Designing a minibinder against an abortive phage resistance protein, one trial at a time

The target was abiP, an abortive phage resistance protein from Erythrobacteraceae; the sequence shown may be one domain of it. Abortive infection systems protect a bacterial population by halting or killing the infected cell before the phage can spread.

Target sequence: MVYFLRHRGAAGMMRSWEKTYEKYQNDLGHYFRFLYHLVRYVDRSATDEKHFYIQILRATLSESELILIAVNCCYGEGRDKFKKLVEDHALLHNLSEKAQREFDLGKMMGSGAFGA

The site was mostly helical. Its greasy and aromatic part included the target's Phe34, Leu38, Tyr41, Phe52, Tyr53, Ile56 and Leu57. Charged residues lay among and around these, including Lys23, Asp27, Arg44, Glu49 and Glu65. The binder was a 93-residue minibinder, numbered, like the target, sequentially along its chain.

Starting design: MDFLEKYIKKILKNHKAAKKAVEESGEDDKLKKAQRFILMFIINMVKDGDLSDKQLKRLQKILEAFEKAGINTDDEDIKELRKAVEKELKKRQ

Backbone model:
Amino acid sequence: MVYFLRHRGAAGMMRSWEKTYEKYQNDLGHYFRFLYHLVRYVDRSATDEKHFYIQILRATLSESELILIAVNCCYGEGRDKFKKLVEDHALLHNLSEKAQREFDLGKMMGSGAFGA
Amino acid sequence: MDFLEKYIKKILKNHKAAKKAVEESGEDDKLKKAQRFILMFIINMVKDGDLSDKQLKRLQKILEAFEKAGINTDDEDIKELRKAVEKELKKRQ
């Protein structure tokens, strides 16, 4: 007997995400685009100011917000542009290793996102 | 994924409140708007009790480190943030 069905990772996660996003599309889209622009504009700052604002923002992101950001960057609209900023600024630094494994993030995100 | 939907309403409420505060400030420069939004968003979360003890302690350590380095020490909103964090941590003791 051969198990062929153990692995439903990225595709299954994308469908579950698409259903959630479709339900809250207007507000979630605004949240992610706004967050992207916040980080993008801060990224243009002088190094000391950039570091300050990124650190205080990162300190206030809850585990749930980190998961939402990560899922959007791996499986959603954040794949194109926001993902690179997340990686460049280690925005997922405080995300637990358990959550990283649960959502299969290590294969979908550069290690820089987690502060490597 | 249903677990994540629970937090969407909270995030959206905090986002809307902070956006309104920045719009009322009258700031036109996009970088300064982003910086001010981040500060107002965090100040409101601290005052509303929305941050965990762990988040507050991380935030306090960051603010103390940058104050010691002389970075952004003159900003009125950053001073307000420091005071709000200190007050909230004392309330939880």

Its first helix ran past the target's Tyr24, Leu28, Tyr31 and Phe34. Its second covered Leu38, Tyr41, Tyr53 and Ile56, and its third reached Phe52 and Gln55. Every structure and every outcome described here was computed from models, and none was measured at the bench. Each trial was compared with the best design so far, the incumbent.

The first trial combined H15R, K30P and N72Q. In the starting design, His15 on helix 1 packed against the target's Phe34, Lys30 near the start of helix 2 lay on Tyr41, and Asn72, in a loop, made only marginal contact with Glu49, Phe52 and Tyr53. Together the substitutions were predicted to improve binding by a large margin, and the triple variant became the incumbent. Arg15 and Pro30 kept their predecessors' contacts, while Gln72 now packed on Phe52. The longer glutamine side chain probably helped it reach, but the three changes were not separated.

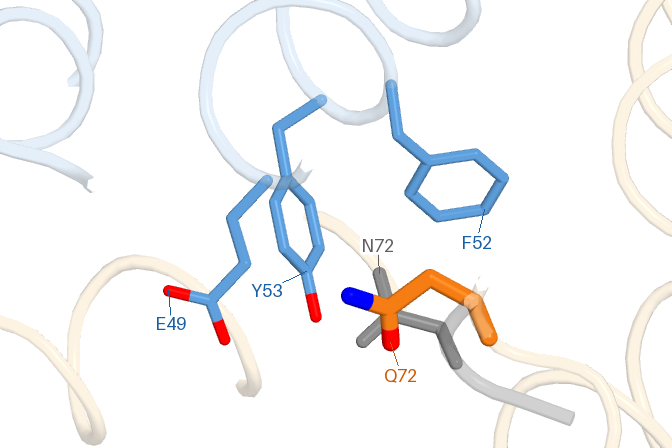
Close-up of N72Q, with the old side chain in gray, the new one in orange and the target's Glu49, Phe52 and Tyr53 in blue. Only one of the repeated predictions is pictured each time, with dashes for its possible hydrogen bonds; a bond that most other predictions lack is treated as absent in the text.

The second trial brought I8L, K9H and I38F. Ile8 packed on the target's Asp27 and Leu28, Lys9 sat loosely near Asp27, and Ile38, in the middle of helix 2, packed on Leu38, Tyr53 and Ile56. Computed binding went down sharply, so the incumbent stayed. Phe38 kept those contacts and added Leu57, yet Pro30 lost Tyr41 and Gln35 lost its hydrogen bond to Ser45. A bulkier ring at position 38 may have disturbed its neighbors, though the other two substitutions could share the blame.

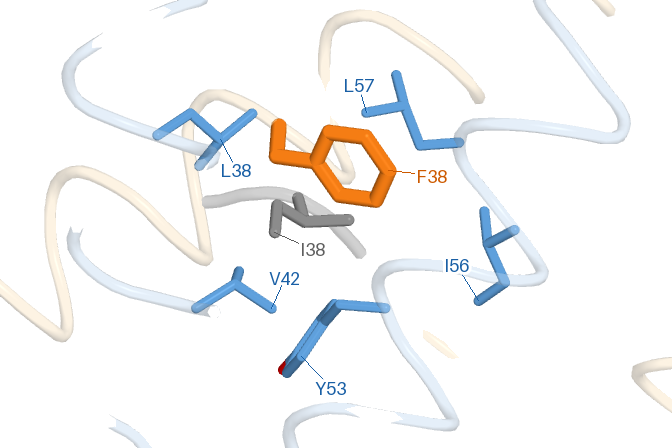
Close-up of I38F, with the target's Leu38, Val42, Tyr53, Ile56 and Leu57.

Next came L31E and M45R, both on helix 2. Leu31 packed on the target's Ser45, and Met45 had little more than a brush with Thr60. The pair gave a predicted gain and was carried forward. Glu31 formed a salt bridge with Arg44, while the side chain of Arg45 paired with Glu65 and hydrogen-bonded to the backbone of Thr60. Opposite charges meeting at both positions is the likely reason, although the trial can't say which mattered more.

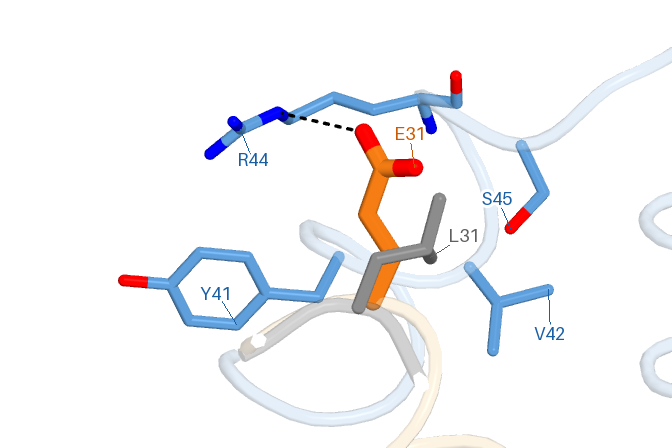
Close-up of L31E, with the target's Tyr41, Val42, Arg44 and Ser45.

Trial four paired Q35M with I42T, again on helix 2. Gln35 hydrogen-bonded to the target's Ser45 and packed on Tyr53; Ile42 packed on Ile56 and Thr60. The double variant is predicted to improve binding, and it replaced the incumbent. Met35 gave up the hydrogen bond but packed on Val42, Lys50 and Tyr53, and Thr42 held on to both of its predecessor's contacts. Broader nonpolar contact from methionine is a plausible source of the gain, with the share owed to I42T unknown.

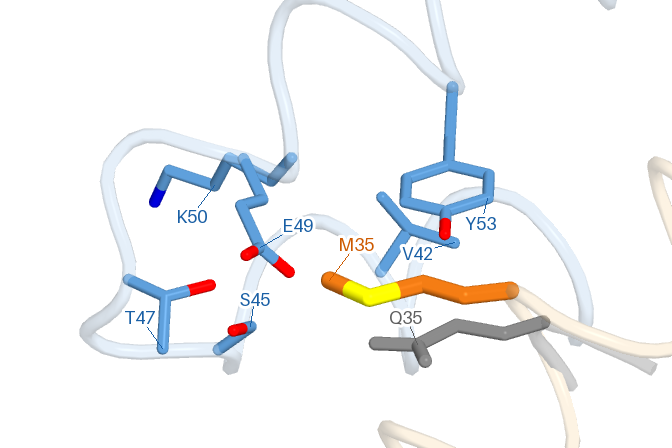
Close-up of Q35M, with the target's Val42, Ser45, Thr47, Glu49, Lys50 and Tyr53.

In the fifth trial the substitutions were E31L and Q72D. Glu31 held its salt bridge with the target's Arg44 and touched Ser45; Gln72 hydrogen-bonded to Glu49 and packed on Phe52. A large predicted loss followed, and the incumbent was kept. Leu31 packed on Tyr41 and Ser45 without the salt bridge, and Asp72 had no steady contact. Aspartate is shorter than glutamine and carries the same charge as nearby Glu49, so both positions probably suffered.

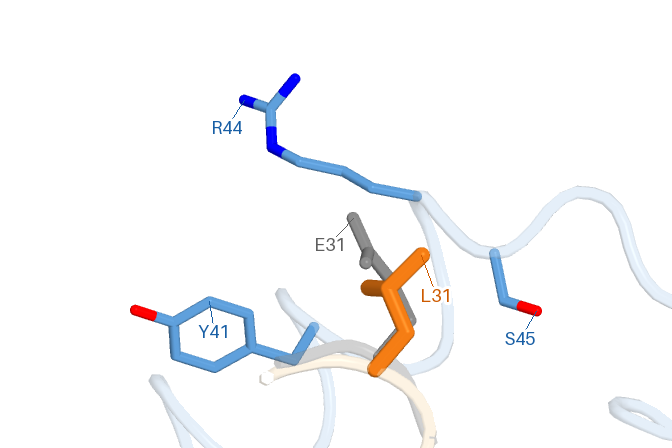
Close-up of E31L, with the target's Tyr41, Arg44 and Ser45.

Then came D2L and A34E. Asp2, in the loop before helix 1, made a salt bridge with the target's Lys23 and a hydrogen bond to Tyr24, and Ala34 packed on Tyr41. This double variant is predicted to impair binding, and it was set aside. Leu2 was left with a slight touch on Tyr24, while Glu34 still packed on Tyr41. Losing the charge opposite Lys23 is one likely cost; what A34E contributed is unclear.

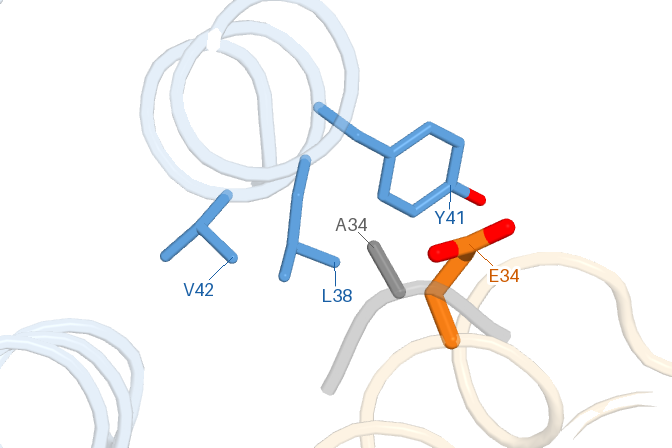
Close-up of A34E, with the target's Leu38, Tyr41 and Val42.

Trial seven tested E5D, E31Q and R45Q. Glu5 packed on the target's Tyr24 with its like charge close to Asp27, Glu31 bridged to Arg44, and Arg45 bridged to Glu65 and reached the backbone of Thr60. Computed binding went down, leaving the incumbent in place. Asp5 still packed on Tyr24, Gln31 touched only Ser45, and Gln45 scarcely met Thr60. Glutamine is polar but uncharged, so neither salt bridge could form, which fits the loss.

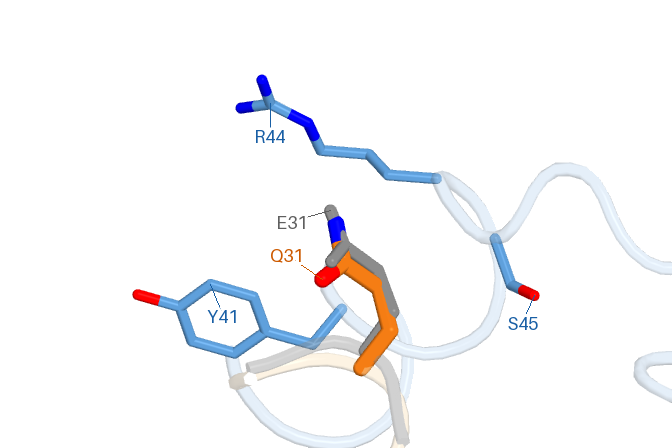
Close-up of E31Q, with the target's Tyr41, Arg44 and Ser45.

E5F and I38M followed. Glu5 was as before, and Ile38 packed on the target's Leu38, Tyr53, Ile56 and Leu57. The outcome was a predicted loss, and the incumbent survived. Phe5 packed on both Tyr24 and Asp27, but Asp2 lost its salt bridge with Lys23, and Met38 no longer touched Ile56. A large ring at position 5 may have crowded the binder's nearby Asp2, though Met38 may also have contributed.

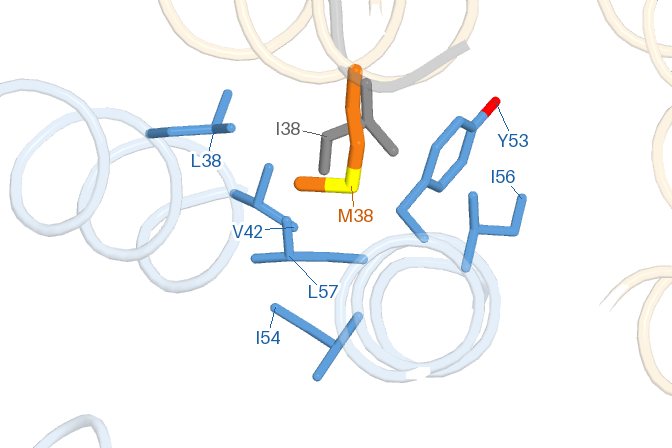
Close-up of I38M, with the target's Leu38, Val42, Tyr53, Ile54, Ile56 and Leu57.

The ninth trial joined E5V to F66Y. Glu5 sat on the target's Tyr24 near Asp27, and Phe66 on helix 3 packed on Phe52 and Gln55. Predicted binding was about level, so nothing was carried forward. Val5 packed on Tyr24 and Asp27, and Tyr66 stayed on Phe52 while hydrogen-bonding to Gln55. The ring was kept and a polar contact gained, but Asp2 lost its salt bridge with Lys23, so gains and losses may have roughly cancelled.

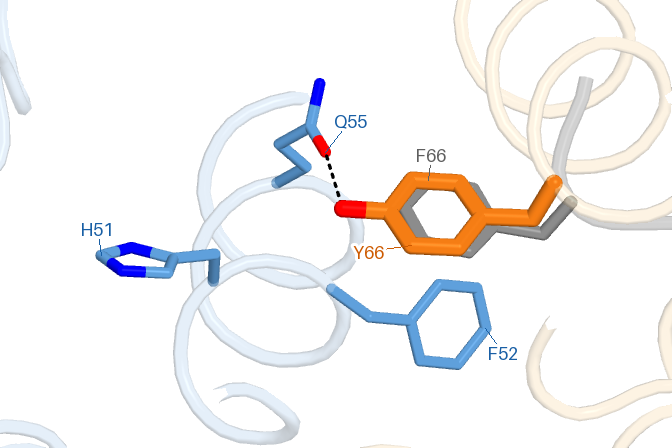
Close-up of F66Y, with the target's His51, Phe52 and Gln55.

Trial ten returned to E31L, now alongside L39P. Glu31 had its salt bridge with the target's Arg44, and Leu39, also on helix 2, packed on Tyr53. The pair is predicted to impair binding, and the incumbent stood. Leu31 made only faint contact with Tyr41 and Ser45, while Pro39 still packed on Tyr53. The lost salt bridge is again a likely factor, and a proline inside a helix may have added strain.

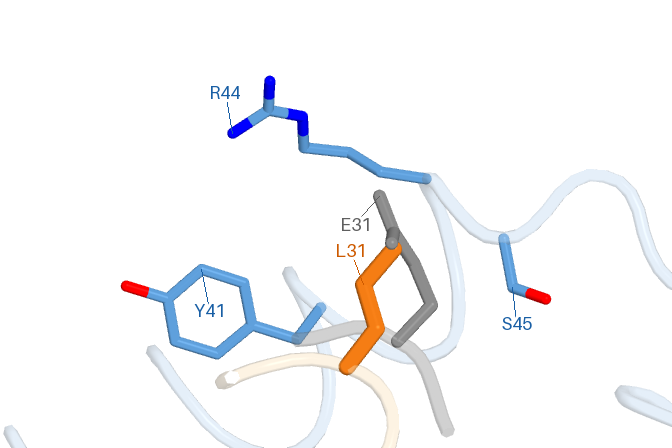
Close-up of E31L in trial ten, with the target's Tyr41, Arg44 and Ser45.

R15E, F41M and F66Y were tried together next. Arg15 and Phe41 both packed on the target's Phe34, and Phe66 packed on Phe52 and Gln55. Computed binding hardly moved, and the incumbent was retained. Glu15 touched Tyr31 and Phe34, Met41 stayed on Phe34, and Tyr66 kept Phe52 while hydrogen-bonding to Gln55. All three replacements preserved their main contacts, which probably explains the flat result.

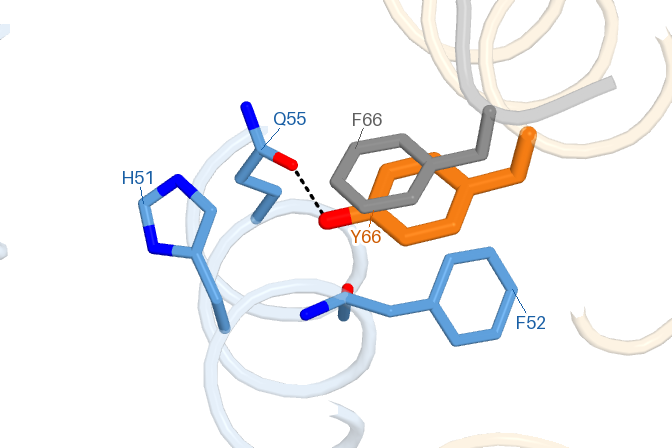
Close-up of F66Y in trial eleven, with the target's His51, Phe52 and Gln55.

The twelfth trial held I38Y, L39V and R45Q. Ile38 packed on the target's Leu38, Tyr53, Ile56 and Leu57, Leu39 on Tyr53, and Arg45 bridged to Glu65. There was a large predicted loss, and the design was dropped. The whole pose shifted: Tyr38 packed on Leu35, Leu38 and Leu57 and hydrogen-bonded to Thr60, Val39 stayed on Tyr53, and Gln45 hydrogen-bonded to Ser62 and Glu65. Tyrosine's larger, polar side chain may not have suited the greasy pocket around position 38, but the lost arginine charge could matter as well.

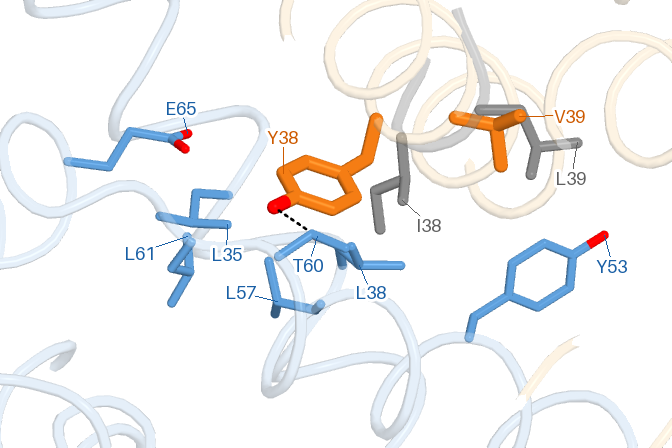
Close-up of I38Y and L39V, the old binder laid onto the new pose, with the target's Leu35, Leu38, Tyr53, Leu57, Thr60, Leu61 and Glu65.

A34L, L39D and L51A came next. Ala34 packed on the target's Tyr41, Leu39 on Tyr53, and Leu51, in a loop, on Thr60. Computed binding fell a long way, and the incumbent remained. Leu34 packed on Tyr41 and Val42, but Asp39 barely met Tyr53 and Ala51 lost steady contact altogether. A charged side chain is a poor match for an aromatic neighbor, and alanine is probably too short to reach Thr60.

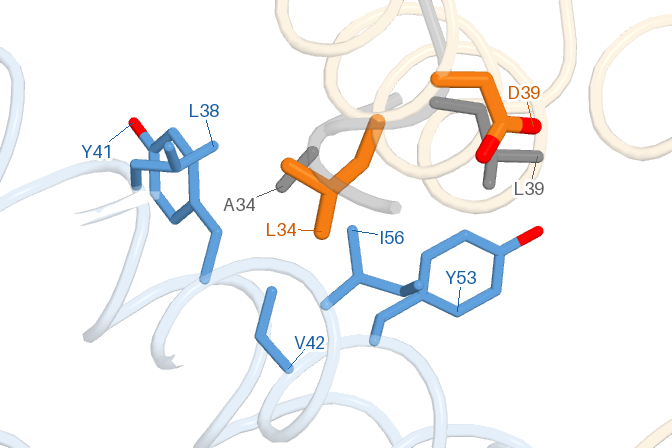
Close-up of A34L and L39D, with the target's Leu38, Tyr41, Val42, Tyr53 and Ile56.

Trial fourteen combined L4G, I11W and F37P. Leu4 packed on the target's Phe4 and Tyr24, Ile11 on Tyr31 and Glu65, and Phe37 on Phe34 and Leu38. A predicted loss resulted, so the incumbent held. Trp11 touched more of the target, adding Asp27, Leu28 and Leu68, but Gly4 and Pro37 each kept only a weak contact with Leu68 and Leu38 respectively. The two lost greasy side chains probably outweighed what tryptophan added.

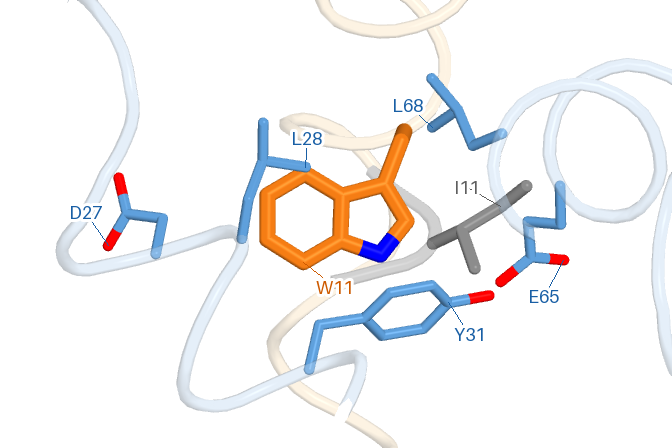
Close-up of I11W, the old binder laid onto the new pose, with the target's Asp27, Leu28, Tyr31, Glu65 and Leu68.

L63V and F66H followed, both on helix 3. Leu63 packed on the target's Phe52, and Phe66 on Phe52 and Gln55. Predicted binding was essentially unchanged, and the incumbent carried on. Val63 only grazed Ile56, while His66 still packed on Phe52. Histidine is also an aromatic ring, which may be why position 66 tolerated it.

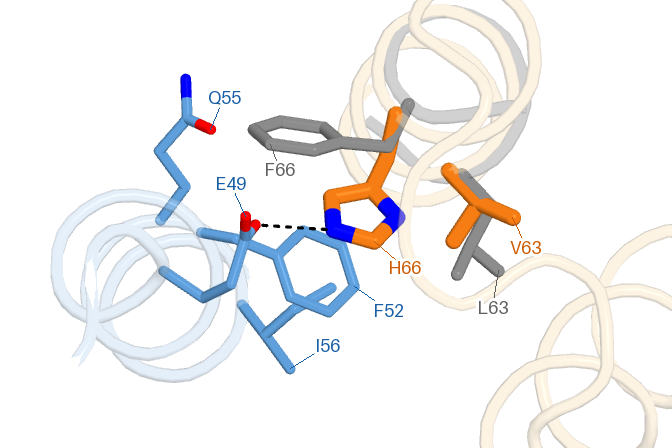
Close-up of F66H and L63V, with the target's Glu49, Phe52, Gln55 and Ile56.

The last trial paired A34F with R45F. Ala34 packed on the target's Tyr41, and Arg45 had its salt bridge with Glu65 and its hydrogen bond to the backbone of Thr60. Binding is predicted to be impaired severely, and the incumbent was not displaced. The pose shifted, with Phe34 now on Phe34 and Leu38 of the target and Phe45 on Ser62 and Glu65. A large ring in place of small Ala34 may have forced the move, and the lost charge at position 45 probably hurt too.

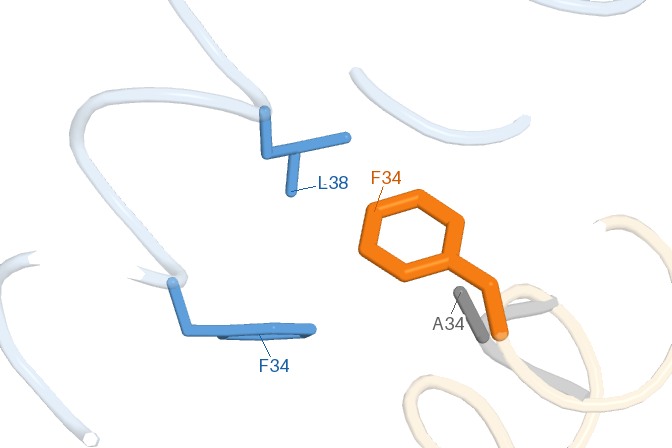
Close-up of A34F, the old binder laid onto the new pose, with the target's Phe34 and Leu38.

The overall best was therefore the design from trial four, carrying H15R, K30P, N72Q, L31E, M45R, Q35M and I42T, with predicted binding far better than the start.

Final design: MDFLEKYIKKILKNRKAAKKAVEESGEDDPEKKAMRFILMFTINRVKDGDLSDKQLKRLQKILEAFEKAGIQTDDEDIKELRKAVEKELKKRQ

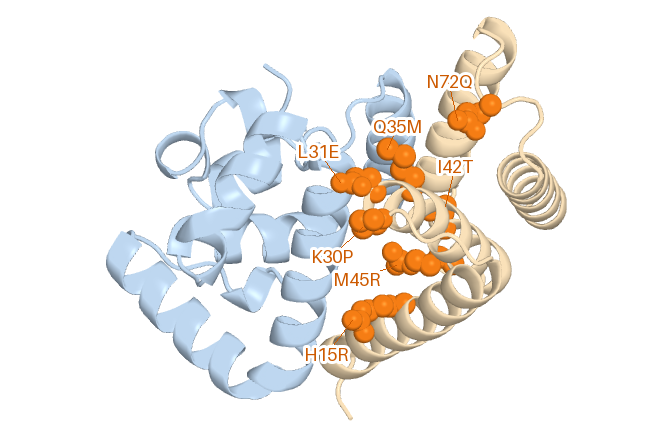
The whole final complex, with the target in pale blue, the binder in pale orange and the side chains that differ from the start as orange spheres.

What does this target want from a binder? The predictions favor a greasy second helix with charges placed where the target can answer them. Position 31 favors glutamate opposite the target's Arg44: leucine and glutamine there both came with losses. Position 45 favors arginine facing Glu65, since every design with glutamine or phenylalanine there fared worse. Asp2 probably helps by meeting Lys23, though some designs lost that contact without a predicted penalty.

Between those charges, Ile38 is best kept, as phenylalanine, methionine and tyrosine all appeared in losing designs. Position 34 seems to want something small like alanine, and position 39 a leucine against Tyr53. Methionine at 35 and threonine at 42 came in together with a gain. On helix 3, position 66 accepts any of three aromatic rings against Phe52, and in the nearby loop Gln72 looks better than aspartate beside Glu49. Position 15 is more forgiving, taking arginine or glutamate.

The things to avoid are uncharged replacements at 31 and 45, bulk at 34, and proline in the middle of helix 2. Most of these substitutions were tested in company, so each lesson is a lean, not a proof, and whether any of these designs really binds is still unknown.